Scientist: The target is a DUF6932 family protein from Pedobacter, possibly just one domain of it, and the binder is a 94-residue minibinder.

Target sequence: MIPNFDNTGYLPEGIYDATIAEYEQRFVYNVVRKEIHAGLLRLLKELKTIGCKSVFIDGSFVTLKEHPKDVDVCWDNRGVDLAEAEKKLPILWDMTHPRLAQQTLFRADVFPAFALEVGSKKMFLDFFQQIKHEEHIKKGIIKIDIL

Starting binder: SKRRKRLLKKYTKQYRELRKQAHALYGVEGTGGDDDDEADAEAEKGMSPADQLVHKAIIARSKKAIKEKDVDALRKLVKAFRLFVRIDRELLAQ

Predicted structure:
């Protein structure tokens, strides 16, 4: 069950398991969000083909912001044959700003959940649970099983 | 540089081929030239609303990258376009 936002407009700290239907009911409520979500669904279909079992959704899409511009997605890279994944979906490794390929095809910035973000030396999953500019304050994210 | 000009030409050619492949998936015969906007629009009639938006974005952003001679942007857009065409081809084959 996805909790209500706290008074800052973020999910409370935690990782909340949700079905795709629960996620859609809560977050895909207007035209702008539906257009972005179609990109996410395209991404999830491709992630299944490389054996990815779950994703973590974060960023402004899972906040009070009515019209987010994209969605942030961390894919569970554990147990995935990364060499084969890179051959099949090289777009997942195209992570240089502004992530034009990922943004154009998936409306998303896409990150490996359990890999180190070089600047912070934290896993991407942990990095995205932090509020920008206030790293001591954490926010919640959504986990969706896709296999 | 000479290498950047060669890469721009290469990726522009790949973009044009992918654009033509997208037309062909929906039974549309484009000219293969830069002025294929009518073929784009005709092919888009066969796409879902979501795929139409992605196709429009790929074309618009690729044209911008070519105009600006932005090799890195065009390379990324060709990667996105190739995956877009593969996904649609697989969908239509089902």
């Amino acid at each position: 069950m996805i909790p209500n936002f706290d008074n800052t407009g973020y999910l409370p700290e935690g990782i909340y398991d949700a079905t795709i239907a629960e996620y859609e009911q809560r977050f895909v409520y207007n035209v702008v969000r539906k257009e972005i979500h179609a990109g996410l669904l395209r991404l999830l279909k491709e992630l299944k083909t490389i054996g990815c079992k779950s994703v973590f959704i974060d960023g402004s899409f899972v906040t009070l912001k009515e019209h987010p511009k994209d969605v942030d997605v961390c894919w569970d890279n554990r147990g995935v044959d990364l060499a084969e994944a890179e051959k099949k979906l090289p777009i997942l490794w195209d992570m240089t700003h502004p992530r034009l390929a990922q943004q154009t095809l998936f409306r998303a910035d896409v990150f490996p959940a359990f890999a180190l973000e070089v600047g912070s030396k934290k896993m991407f999953l942990d990095f995205f649970q932090q509020i920008k500019h206030e790293e001591h304050i954490k926010k919640g994210i959504i986990k969706i099983d896709i296999l | 540089s000479k290498r950047r000009k060669r890469l721009l030409k290469k990726y522009t050619k790949q973009y044009r081929e992918l654009r033509k492949q997208a037309h062909a998936l929906y039974g549309v015969e484009g000219t293969g030239g830069d002025d294929d906007d009518e073929a784009d629009a005709e092919a888009e009639k066969g796409m879902s609303p979501a795929d139409q938006l992605v196709h429009k974005a790929i074309i618009a952003r690729s044209k911008k990258a070519i105009k600006e001679k932005d090799v890195d942007a065009l390379r990324k857009l060709v990667k996105a376009f190739r995956l877009f065409v593969r996904i649609d081809r697989e969908l239509l084959a089902q």

Where does the binder sit?

Colleague: Its third and fourth helices lie against a site of helices and loops, including the target's Arg42, Glu46 and the stretch from Lys88 to Phe106. Every structure and outcome here is computed, not measured. Each mutant is compared with the incumbent, the best design so far.

Scientist: Take Asp51Val. The binder's Asp51, in helix 3, forms a salt bridge with the target's Arg42.

Colleague: Predicted affinity falls sharply, and the model finds no reliable pose. Valine cannot pair with arginine, so losing the bridge is the likely cause.

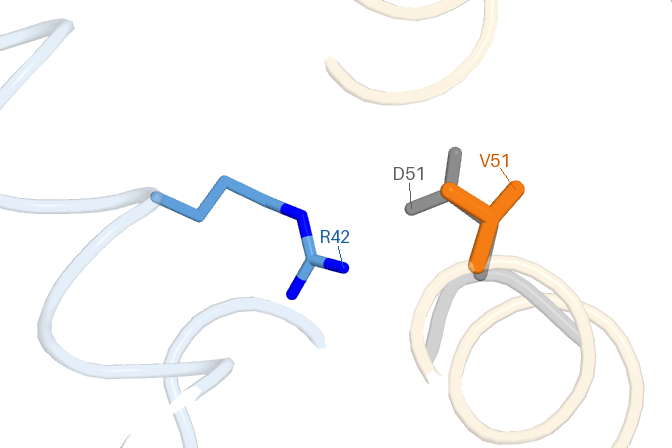
Asp51Val overlaid on the earlier pose beside Arg42, with the old side chain gray, the new one orange and target residues blue. Only one of the repeated predictions is pictured each time, with dashes for its possible hydrogen bonds; the text follows the consensus of the predictions, so the two can differ.

Scientist: What about Arg86Glu, in helix 4? The arginine pairs with the target's Glu46.

Colleague: The modelled interaction gets much weaker, with no dependable placement of the binder. Reversing the charge probably turns attraction to Glu46 into repulsion.

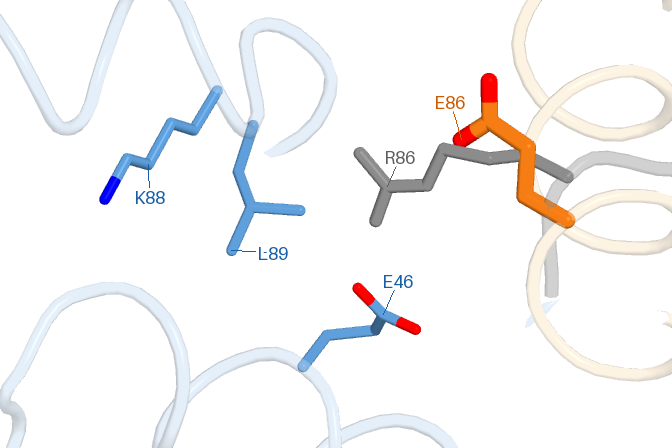
Arg86Glu with the target's Glu46, Lys88 and Leu89.

Scientist: And Lys76Gln, also in helix 4? The lysine rests against the target's Asp94 and Leu100 and hydrogen-bonds to Thr96.

Colleague: That is predicted to be helpful, and it becomes the incumbent. Glutamine gives up the Thr96 bond but stays against Asp94 and Leu100, reaches Ala101, and hydrogen-bonds to the backbone of Leu100 and Ala101. Its amide can both donate and accept hydrogen bonds, which may suit this exposed backbone better.

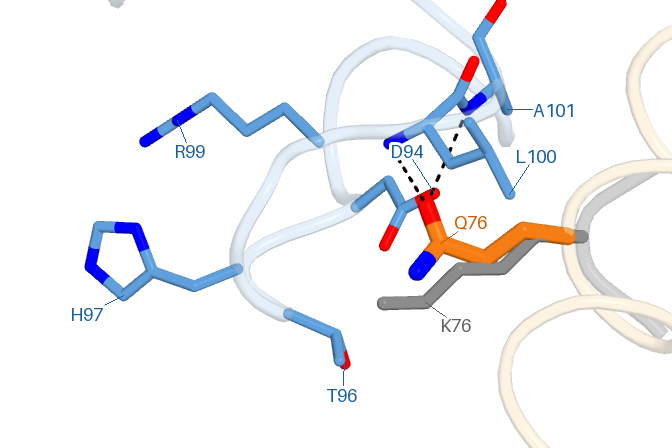
Lys76Gln with target residues including Asp94, Thr96, Leu100 and Ala101.

Scientist: Now Leu53Phe + Leu77Tyr. Leu53, in helix 3, lies against the target's Glu35, and Leu77, in helix 4, against Leu100 and Thr104.

Colleague: This mutant is far less likely to bind, by the model, and has no trustworthy pose. The aromatic rings may crowd the interface, but neither mutation can be blamed individually.

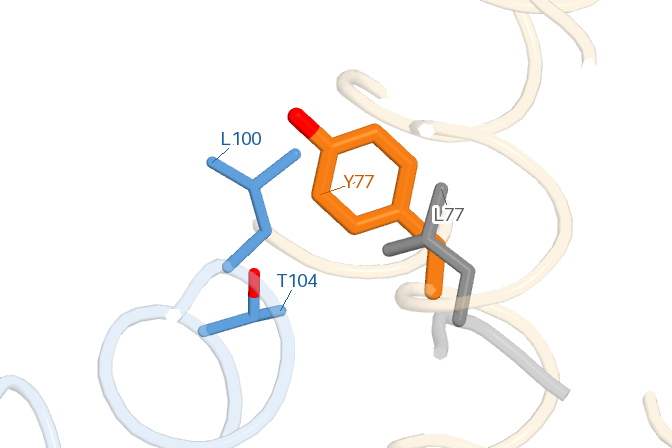
Leu77Tyr with the target's Leu100 and Thr104.

Scientist: How about Leu53Lys + Ala80Leu? Leu53 still meets Glu35, while Ala80, in helix 4, sits against the target's Ala101.

Colleague: The pair is predicted to be very harmful, leaving the binder's position uncertain. Two facing alanines suggest little room for leucine, though the lysine could also contribute.

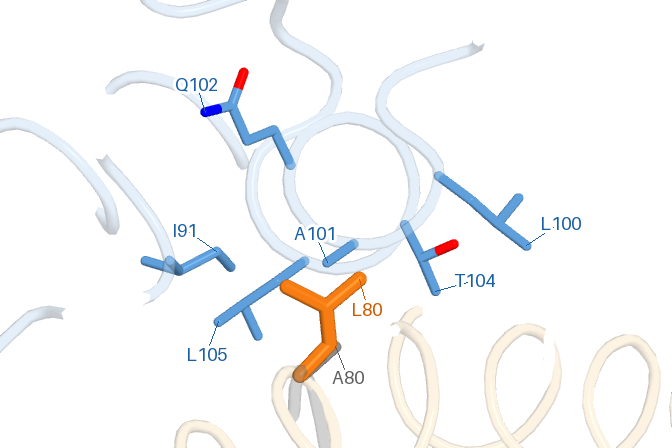
Ala80Leu overlaid on the earlier pose, with target residues including Ile91, Ala101 and Leu105.

Scientist: What does Gln76Val do? The glutamine touches the target's Asp94 and bonds to the backbone of Leu100 and Ala101.

Colleague: It is predicted to weaken binding greatly, and no convincing complex emerges. Valine is short and branched and lacks the hydrogen-bonding tip that both lysine and glutamine offer, so reach and polarity seem important here.

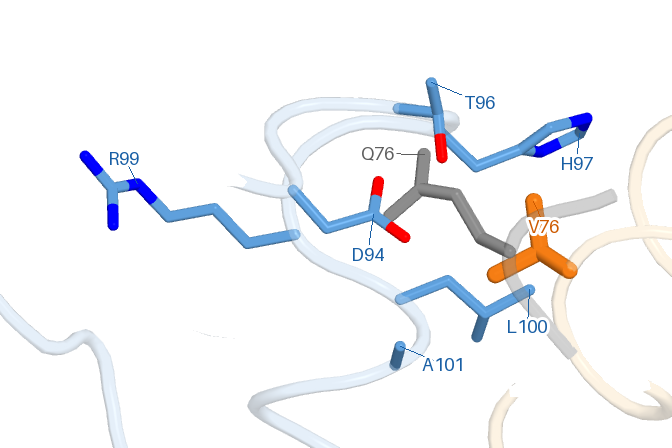
Gln76Val with target residues including Asp94, Leu100 and Ala101.

Scientist: Take Arg61Gly, in helix 3. The arginine hydrogen-bonds to the target's Thr104.

Colleague: Predicted affinity falls steeply, and the model cannot settle on a pose. Glycine removes the side chain that makes the bond, and may also loosen the helix.

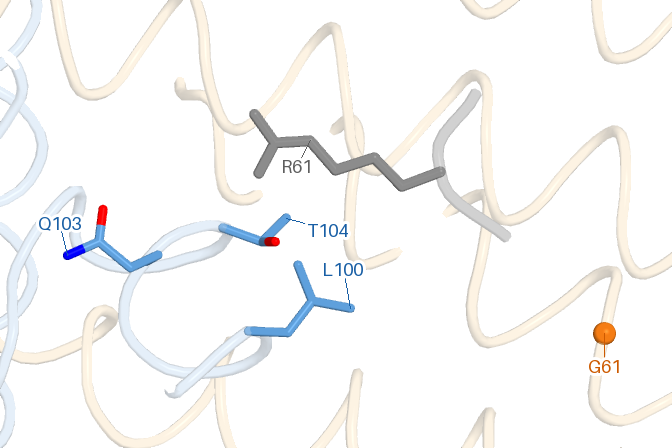
Arg61Gly overlaid on the earlier pose, with the target's Leu100, Gln103 and Thr104.

Scientist: And Arg61Tyr, replacing that same partner of Thr104?

Colleague: The modelled interaction again gets much weaker, without a reliable pose. Tyrosine has bulk and can hydrogen-bond, so those alone seem insufficient. Arginine's flexible reach or its charge may be what counts.

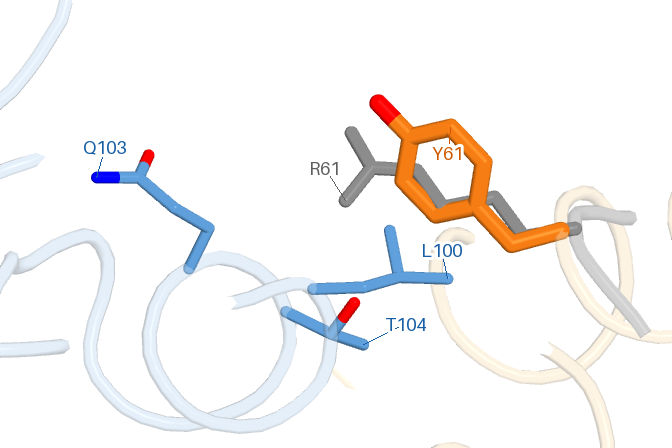
Arg61Tyr with the target's Leu100, Gln103 and Thr104.

Scientist: What about Asp51Glu, at the salt bridge with the target's Arg42?

Colleague: It is predicted to be very harmful, and the binder has no clear placement. The charge is kept, but the side chain is one carbon longer. Together with the valine result, this suggests that the position needs a carboxylate at aspartate's distance.

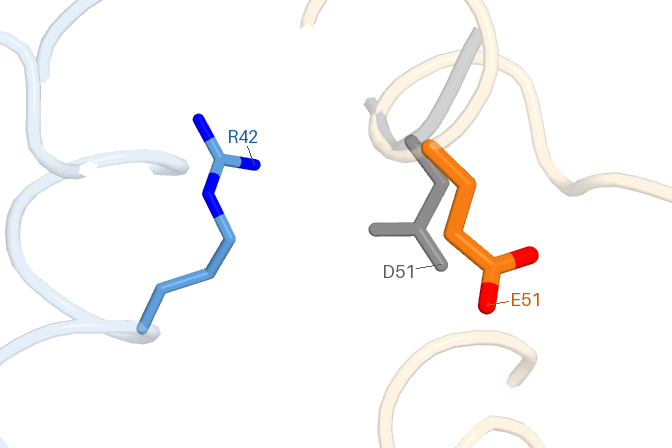
Asp51Glu with the target's Arg42.

Scientist: Consider Ala73Tyr. This helix 4 alanine only grazes the target's Leu100.

Colleague: By the model, that mutant is much less likely to bind, and its pose is unresolved. A light contact need not mean spare room, and the ring may collide with the target or the binder's own helices.

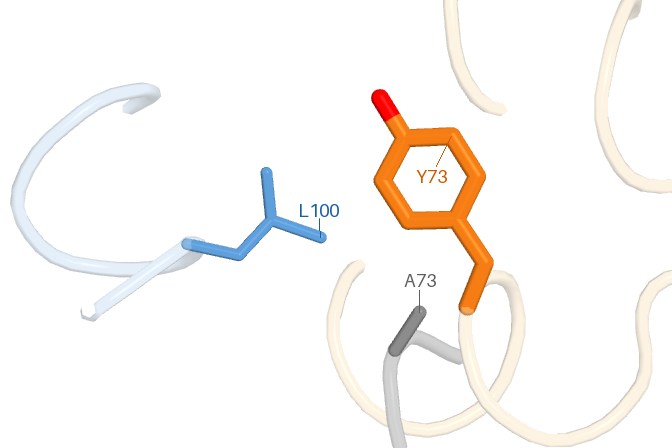
Ala73Tyr with the target's Leu100.

Scientist: Then Val54Ser + Arg86Asn. Val54, in helix 3, leans on the target's Leu105. Arg86 pairs with Glu46 and, in the incumbent, also bonds to the backbone of Lys88.

Colleague: Predicted affinity falls a long way. Ser54 hydrogen-bonds to Arg42 and the Leu105 backbone, but Asn86 makes no lasting contact. The binder's Ala50 settles against the target's Ala38, while its Ile87 loses Arg42. The new bonds apparently cannot repay the lost salt bridge and hydrophobic packing, though the two mutations' shares are unknown.

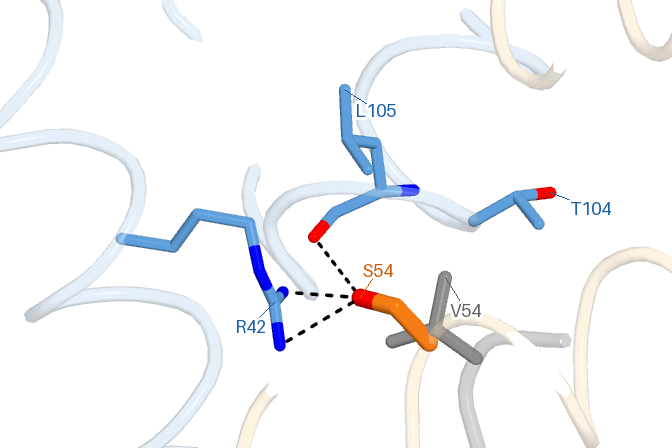
Val54Ser with the target's Arg42, Thr104 and Leu105.

Scientist: What of Ile58Phe + Arg61Met, both in helix 3? Ile58 just brushes the target's Thr104, and Arg61 hydrogen-bonds to it.

Colleague: Together they are predicted to weaken binding severely, and no credible pose remains. Methionine lacks arginine's charged, hydrogen-bonding tip, which fits the other results at 61, but the phenylalanine may add crowding.

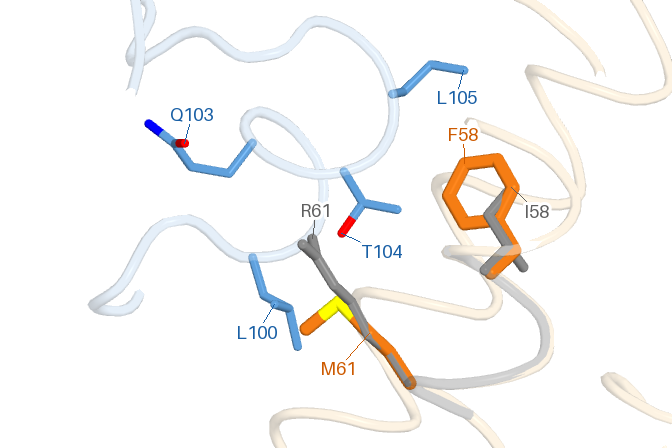
Ile58Phe + Arg61Met overlaid on the earlier pose, with the target's Leu100, Gln103, Thr104 and Leu105.

Scientist: Now Ala50Ser + Lys79Ile. Ala50, in helix 3, has only faint contact with the target's Ala38 and Arg42, as does Lys79, in helix 4, with Pro90, Ile91 and Asp94.

Colleague: The modelled interaction gets stronger, and both mutations join Gln76 in the incumbent. Ser50 hydrogen-bonds to Arg42, and Ile79 nestles against Ile91. Each plausibly matches its neighbor, a hydroxyl for arginine and a hydrocarbon for isoleucine, but the gain cannot be assigned to either alone.

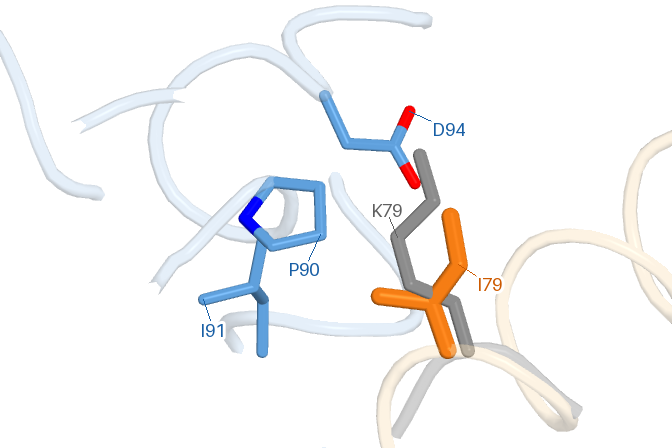
Lys79Ile with the target's Pro90, Ile91 and Asp94.

Scientist: And Arg19Lys? That arginine is in helix 1 and has no regular contact with the target.

Colleague: It is predicted to be harmless, but brings no clear gain and is not kept. Lysine also stays clear of the target, and a like-for-like charge away from the interface probably changes little.

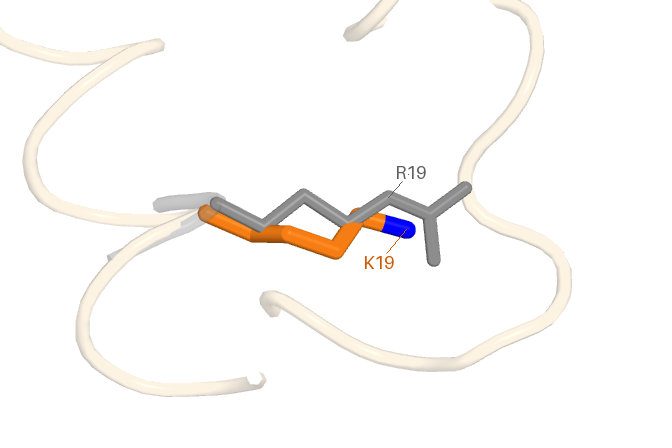
Arg19Lys, with no target residue close enough to draw.

Scientist: What about Asp88Gln? The binder's Asp88, in helix 4, makes no persistent target contact either.

Colleague: Predicted affinity rises, and this mutant becomes the incumbent. Glutamine forms no stable contact, so the contacts do not explain the gain. It might favor the helix more than aspartate does, or removing a negative charge might help at a distance.

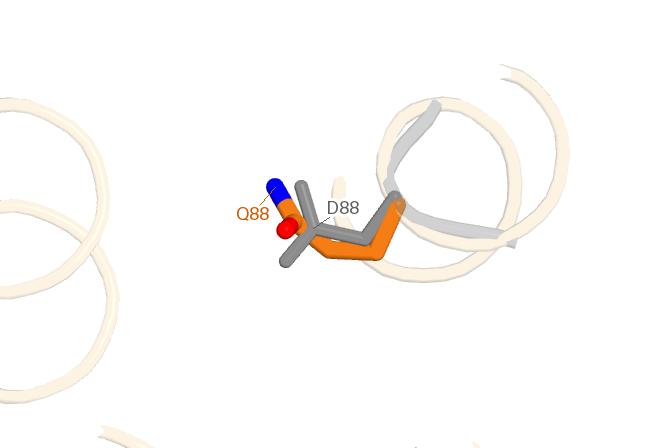
Asp88Gln, with no target residue within drawing range.

Scientist: Take Asp72Pro + Ile87Leu, both in helix 4. Asp72 skims the target's Thr96, and Ile87 lies against Arg42 and Glu46.

Colleague: The pair is predicted to be harmful, so it is dropped. Pro72 has no consistent contact, and Leu87 keeps Glu46 but loses Arg42. Leucine's different branching may fit less well, or proline may disturb the helix.

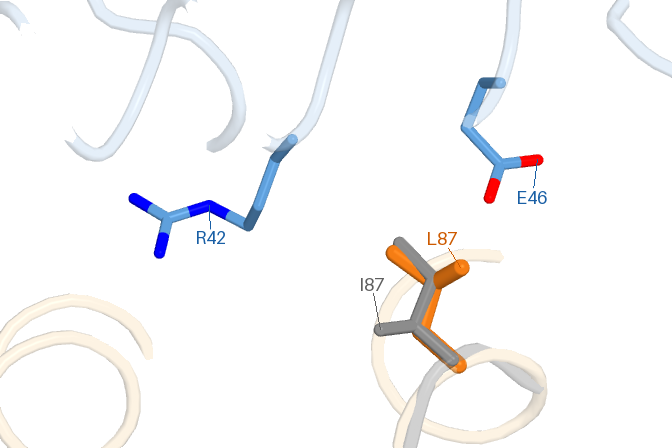
Ile87Leu with the target's Arg42 and Glu46.

Scientist: How does Ala60Ser fare? This helix 3 alanine does not engage the target.

Colleague: Predicted affinity is about the same, and the incumbent stands. Serine finds no target partner either, so the added hydroxyl seems to matter little.

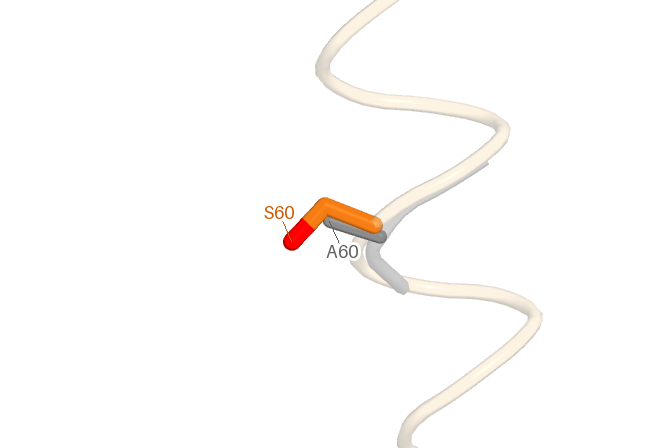
Ala60Ser, with no target residue near enough to show.

Scientist: And Leu53Glu, where the leucine rests on the target's Glu35?

Colleague: The modelled interaction is essentially unchanged, so the incumbent stays. Glu53 does not maintain the contact, which suggests that it is dispensable. That casts more suspicion on Leu77Tyr and Ala80Leu in the earlier pairs, although phenylalanine and lysine at 53 could behave differently.

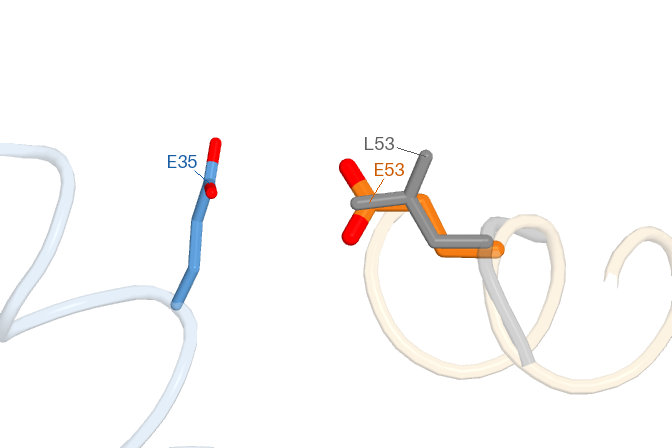
Leu53Glu with the target's Glu35.

Scientist: Which design is best overall?

Colleague: The one carrying Ala50Ser + Lys76Gln + Lys79Ile + Asp88Gln. It is far more likely to bind than the starting design, by the model, and its interface is confidently predicted.

Final binder: SKRRKRLLKKYTKQYRELRKQAHALYGVEGTGGDDDDEADAEAEKGMSPSDQLVHKAIIARSKKAIKEKDVDALRQLVIAFRLFVRIQRELLAQ

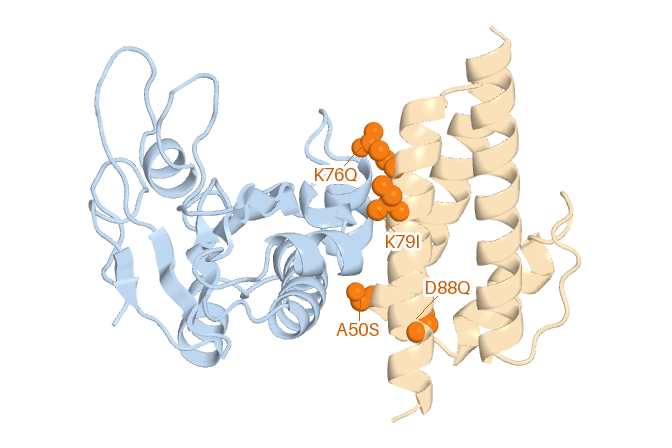
The final complex, with the target pale blue, the binder pale orange and side chains that differ from the start as orange spheres.

Scientist: So what does this target want from a binder?

Colleague: The predictions favor a hydrophobic center with precisely placed polar partners around it. In the center, the binder's Val54, Leu83 and Phe84 cover the target's Leu105, Leu77 meets Leu100, Ile79 meets Ile91, and little Ala80 faces Ala101. Several of these roles rest on the modelled structure, without a single mutation to confirm them.

Around that, the binder does best with a short acid, Asp51, for the target's Arg42, and with Ser50 bonding alongside. It needs the positive Arg86 for Glu46, Arg61 for Thr104, and an amide, Gln76, for the backbone at Leu100. The binder's Ile87 spans Arg42 and Glu46, and its Arg75 pairs with Asp94. Glutamine is preferred to aspartate at binder position 88, while 19, 53 and 60 each tolerate a substitution.

The predictions argue against lengthening or neutralizing Asp51, reversing the charge at 86, replacing Arg61, and putting valine at 76. They also warn against a large ring at 73 and, less certainly, extra bulk at 58, 77 and 80.